# Reading an antibody interface on a ketosteroid isomerase-like protein

The surface covered by this antibody is a patchwork of loops, strands and a few helix residues, where acidic side chains lie among hydrophobic ones. It belongs to a ketosteroid isomerase-like protein from Actinomycetota.

Target sequence: MATIPADRTDPDVALVLACYEAYARGDIDAAVAALHPDVEWIEPEEFPGGGRRTGPAAVAQYLRDSHALWRELTSEPTPYRRGEEIVIVHRIHGRLADGTPHEMTAADVFTLRHGRVVRMHAYADPADVL

Starting antibody Fv: VH: QVQLQESGPGLVKPSETLSLTCTVSGFNPKWMPLHWVRQAPGKGLEWLGVITNEGETVYNTPFTSRLTISVDTSKNQFSLKLSSVTAADTAVYYCARESGFLLTHWGQGTLVTVSS VL: EIVLTQSPDFQSVTPKEKVTITCRASQSVLIFLHWYQQKPDQSPKLLIKHATGLFSGIPSRFSGSGSGTDFTLTINSLEAEDAATYYCQQALSYPLTFGQGTKLEIK

All structures and outcomes here were computed, so experiments might tell a different story. The prefixes H: and L: mark the antibody's heavy and light chains, and unprefixed residues belong to the target. Numbering runs sequentially along each chain rather than following an antibody scheme. Each candidate was built from and compared with the reference, the best design up to that point.

## 1. H:Phe27

Changing H:phenylalanine 27 to leucine sharply decreased predicted affinity. The phenylalanine, in CDR-H1, had only grazed Asp125, yet with leucine the complex could not be modelled reliably. So slight a contact does not explain the loss, but the ring may have supported the loop's shape.

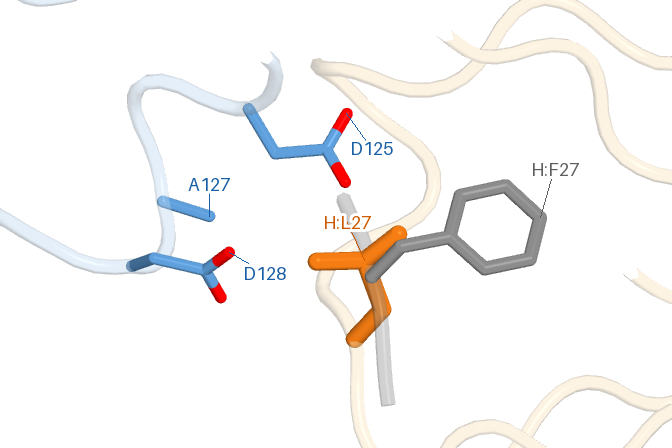
H:phenylalanine 27 (gray) to leucine (orange), with target residues Asp125, Ala127 and Asp128 in blue. These views use one predicted model apiece and draw its polar contacts as dashes; the text counts only contacts that most of the models share.

## 2. L:Lys49

The framework edit L:lysine 49 to tyrosine came out far behind in the prediction. Lysine had rested against Glu45 and hydrogen-bonded to its backbone, while the tyrosine version had no dependable binding geometry. A flexible, positive side chain probably suited this acidic loop better than a bulky neutral ring.

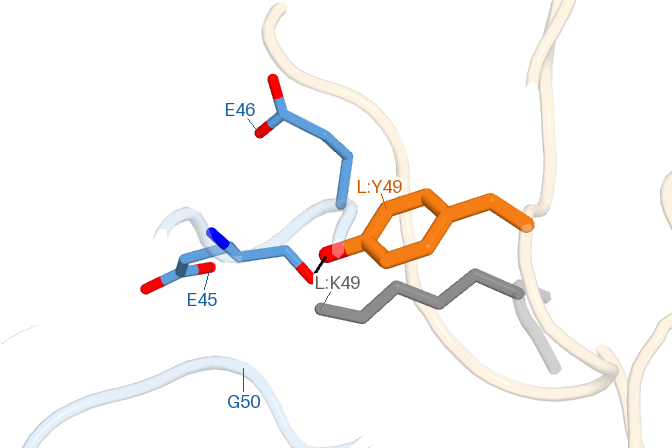
L:lysine 49 to tyrosine, near Glu45, Glu46 and Gly50.

## 3. H:Met32

Changing H:methionine 32 to phenylalanine was predicted to boost binding greatly. From CDR-H1, methionine had leaned on Asp125, and phenylalanine kept that contact while also reaching Ala124. The broad, rigid ring plausibly covered this stretch of target loop more fully. This candidate became the reference.

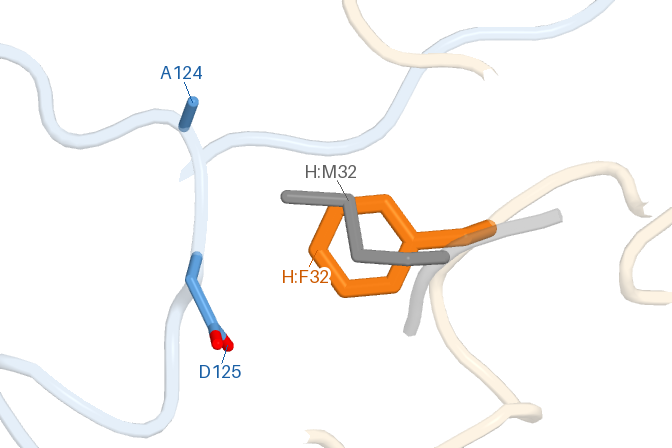
H:methionine 32 to phenylalanine, beside Ala124 and Asp125.

## 4. H:Glu54 and L:Ser93

Together, H:glutamate 54 to leucine and L:serine 93 to arginine scored below the reference. In CDR-H2, glutamate's salt bridge to Arg91 gave way to packing and a backbone hydrogen bond with Glu103. In CDR-L3, arginine replaced serine's hydrogen bond to Asp98 with packing and a salt bridge. Elsewhere, H:Thr52 gained a hydrogen bond to Glu103 and L:Phe55 lost Glu45. The new salt bridge may have been worth less than the old, though neither edit was tested alone.

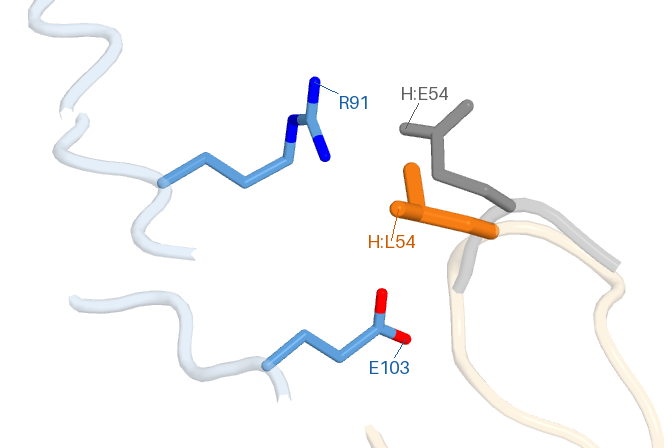
H:glutamate 54 to leucine, with Arg91 and Glu103.

## 5. H:Phe32 and H:Gly100

Pairing H:phenylalanine 32 to leucine with H:glycine 100 to phenylalanine was predicted to diminish binding severely. Leucine kept Asp125 but lost Ala124. The new CDR-H3 ring pressed against Glu46, Phe47, Pro48 and Met104, which glycine had only skimmed, and L:Ile31 gained Pro48 and Leu69.

However, H:Phe101 came off Pro48, H:Glu54 stopped packing against Arg91, and H:Asn53 lost its backbone hydrogen bond to Glu103. The added bulk may have shifted the interface, but its effect cannot be separated from the loss of the H:Phe32 ring.

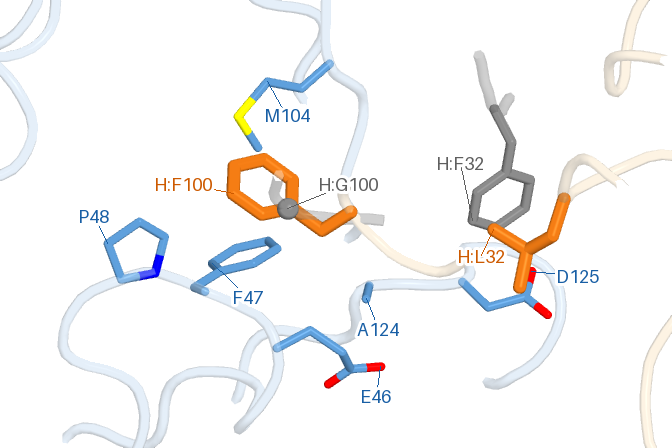
H:glycine 100 to phenylalanine and H:phenylalanine 32 to leucine, with Glu46, Phe47, Pro48, Met104, Ala124 and Asp125.

## 6. H:Ser99

With H:serine 99 changed to proline, the candidate scored far below the reference. Both residues lay against Glu46, and H:Asn53 even gained a hydrogen bond to Glu103, so the contacts offered no explanation. Proline restricts the backbone and lacks an amide hydrogen, which CDR-H3 may have tolerated poorly.

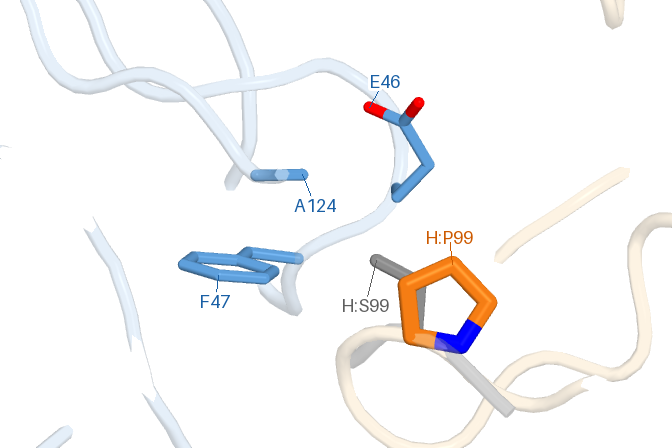
H:serine 99 to proline, near Glu46, Phe47 and Ala124.

## 7. H:Asn53

Changing H:asparagine 53 to threonine increased predicted affinity substantially. This CDR-H2 position kept its packing and backbone hydrogen bond with Glu103, while its side-chain hydrogen bond moved from Thr105 to Glu103. H:Pro33 also settled against that glutamate. Threonine's short, branched side chain probably held its hydroxyl well placed for this strand residue. The edit joined H:Phe32 in the reference.

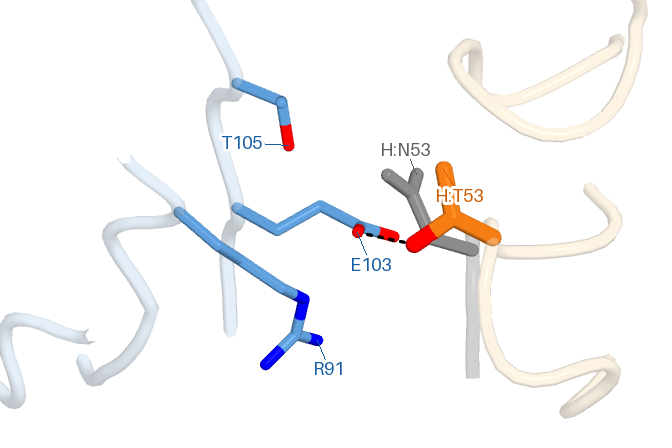
H:asparagine 53 to threonine, with Arg91, Glu103 and Thr105.

## 8. L:Phe32

The edit L:phenylalanine 32 to tyrosine came out behind in the prediction. The CDR-L1 ring kept Leu69 but traded Leu96 for Pro48, while H:Phe101 lost Pro48 and L:His50 gained Phe47. The added hydroxyl may have been awkward to accommodate among these hydrophobic residues.

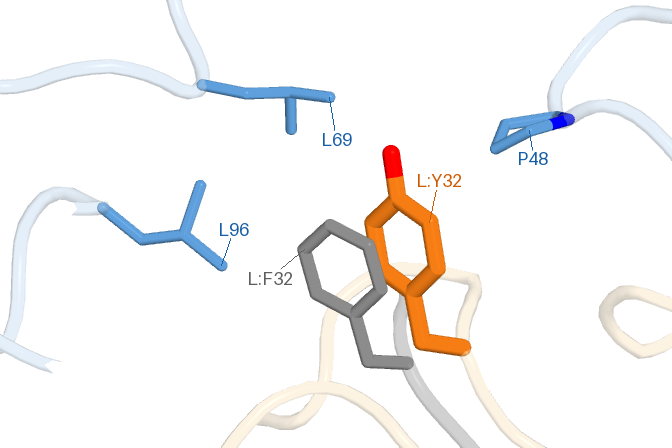
L:phenylalanine 32 to tyrosine, among Pro48, Leu69 and Leu96.

## 9. L:Phe55 and L:Tyr94

Combining L:phenylalanine 55 to asparagine with L:tyrosine 94 to phenylalanine left predicted affinity about unchanged. The CDR-L2 asparagine let go of Glu45, and the CDR-L3 phenylalanine kept Thr100 but lost His102. Meanwhile, Glu46 gained a salt bridge from H:Arg97 and packing from H:Thr104, perhaps offsetting those losses. Neither edit was kept.

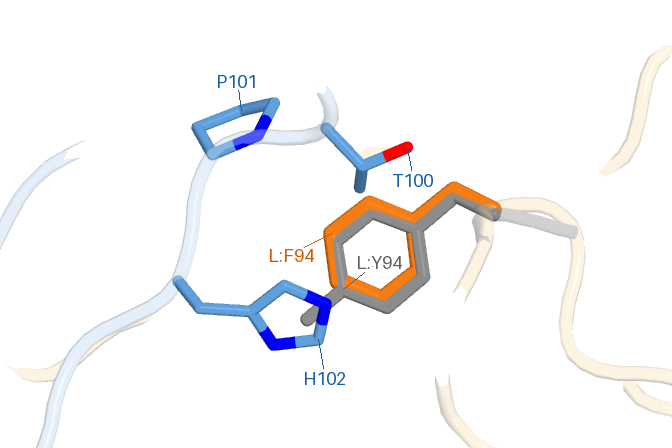
L:tyrosine 94 to phenylalanine, beside Thr100, Pro101 and His102.

## 10. H:Ser99 and H:Phe101

The candidate carrying H:serine 99 to lysine and H:phenylalanine 101 to tyrosine scored far below the reference. Serine had made only glancing contacts, whereas phenylalanine had nestled among Pro48, Trp70, Leu96, His102 and Met104. No trustworthy arrangement emerged for the edited complex. Burying a hydroxyl in that largely hydrophobic pocket, crowding CDR-H3 with lysine, or both could have been responsible.

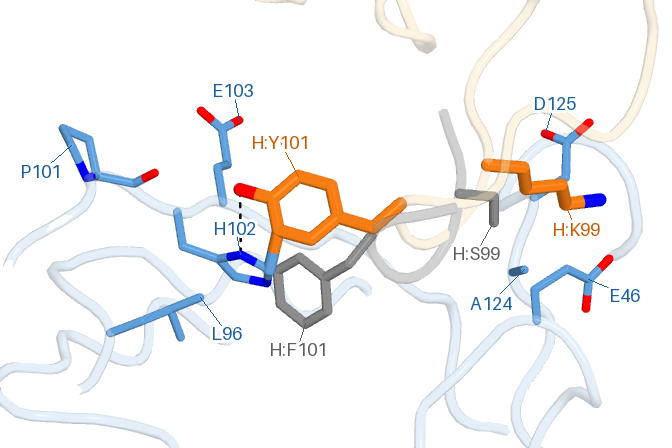
H:phenylalanine 101 to tyrosine and H:serine 99 to lysine, with target residues including Glu46, Leu96, His102 and Ala124.

## 11. H:Trp31 and L:Ser93

Changing H:tryptophan 31 to leucine and L:serine 93 to tyrosine decreased predicted affinity. Tryptophan had spanned Val89, Thr105 and Pro126 from CDR-H1, but leucine reached only Pro126. Tyrosine lay against Asp98 without serine's hydrogen bond. Elsewhere, H:Phe101 lost Trp70, L:Phe32 shifted from Leu96 to Pro48, and L:His50 gained Phe47. Either edit could have carried the cost.

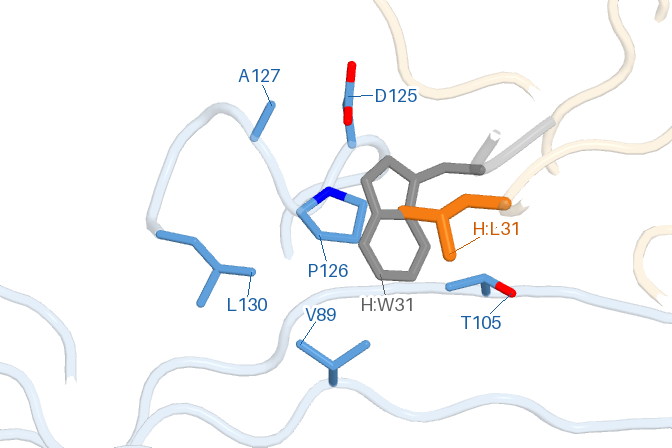
H:tryptophan 31 to leucine, near Val89, Thr105, Pro126 and Leu130.

## 12. H:Trp31

On its own, H:tryptophan 31 to tyrosine scored about level with the reference and was not kept. Like leucine, tyrosine retained only Pro126, so losing Val89 and Thr105 was not necessarily costly. L:Tyr94 also lost His102. Compensation may have come from a new backbone hydrogen bond between H:Asn28 and Asp125, and from H:Arg97 and H:Thr104 engaging Glu46.

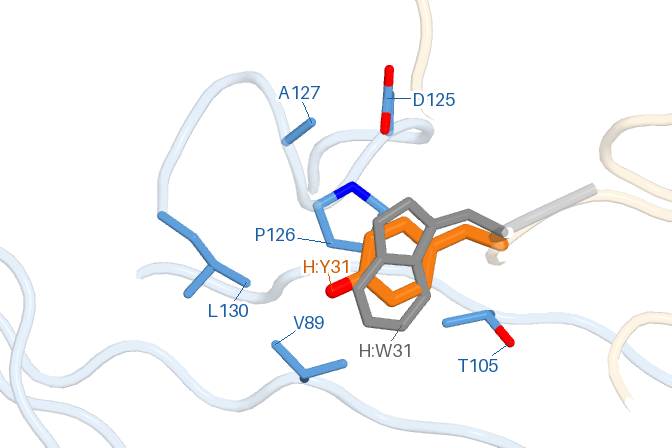
H:tryptophan 31 to tyrosine, near Val89, Thr105, Pro126 and Leu130.

## 13. H:Asn28 and L:Phe32

Together, H:asparagine 28 to serine and L:phenylalanine 32 to leucine came out ahead in the prediction. Asparagine had brushed Asp125 from CDR-H1, and serine made no lasting target contact. Leucine gave up the ring's packing against Leu69 and Leu96, only grazing Pro48 and Leu96. H:Thr104 gained Glu46, but it had also done so in candidates that merely tied, so the contacts did not explain the improvement. Both edits entered the reference, their separate contributions unknown.

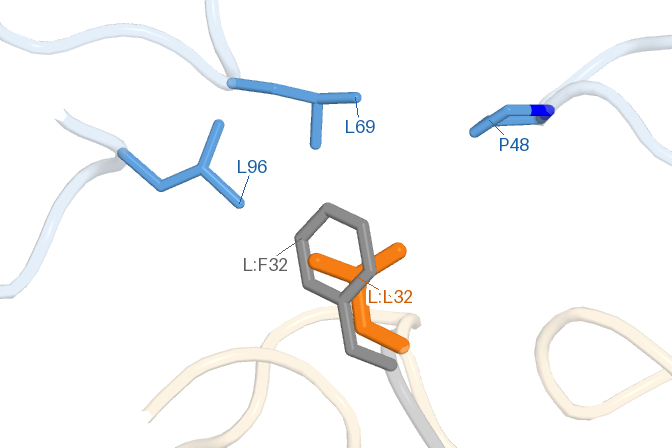
L:phenylalanine 32 to leucine, with Pro48, Leu69 and Leu96.

## 14. H:Gly26

Changing H:glycine 26 to alanine made little difference to predicted binding. Both residues had only fleeting contact with Asp125, suggesting that an extra methyl group had little to engage at this edge of CDR-H1. The reference kept its glycine.

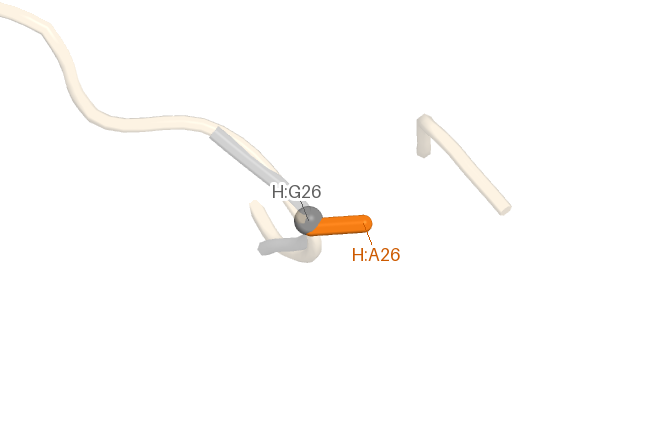
H:glycine 26 to alanine, with no target residue close enough to be drawn.

## The final design

Candidate 13 was the best overall, with predicted affinity far above the start and a confidently modelled interface. It carried H:methionine 32 to phenylalanine, H:asparagine 53 to threonine, H:asparagine 28 to serine and L:phenylalanine 32 to leucine.

Final sequence: VH: QVQLQESGPGLVKPSETLSLTCTVSGFSPKWFPLHWVRQAPGKGLEWLGVITTEGETVYNTPFTSRLTISVDTSKNQFSLKLSSVTAADTAVYYCARESGFLLTHWGQGTLVTVSS VL: EIVLTQSPDFQSVTPKEKVTITCRASQSVLILLHWYQQKPDQSPKLLIKHATGLFSGIPSRFSGSGSGTDFTLTINSLEAEDAATYYCQQALSYPLTFGQGTKLEIK

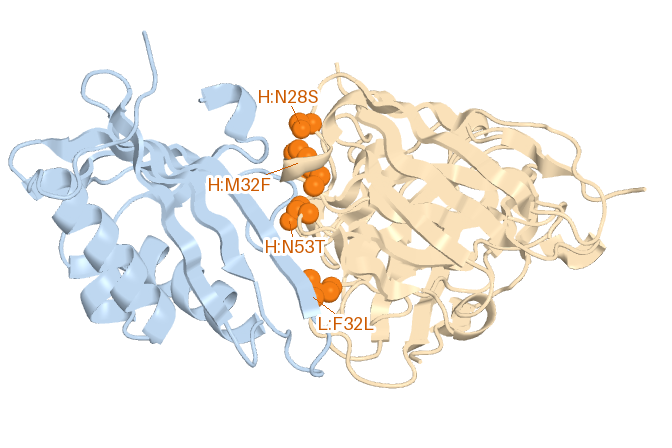
The whole final complex, with the target in pale blue, the antibody in pale orange and side chains that differ from the start as orange spheres.

## What this target wants from a binder

The predictions favored aromatic side chains at three places: H:Phe101 in the pocket around Trp70 and Leu96, H:Phe32 over Ala124 and Asp125, and tryptophan or tyrosine at H:31 against Pro126. They also favored well-placed polar partners for the target's charged residues, namely H:Thr53 at Glu103 and L:Lys49 at Glu45. H:Glu54 at Arg91 and L:Ser93 at Asp98 fitted that pattern, though they were only edited in pairs.

The predictions argued against leucine at H:27, proline at H:99, and tyrosine at L:49 or L:32. Paired edits also cautioned, less directly, against enlarging H:99, H:100 or H:101. Overall, they favored leaving CDR-H3 intact and refining the fit around it, since added contact did not reliably bring higher predicted affinity.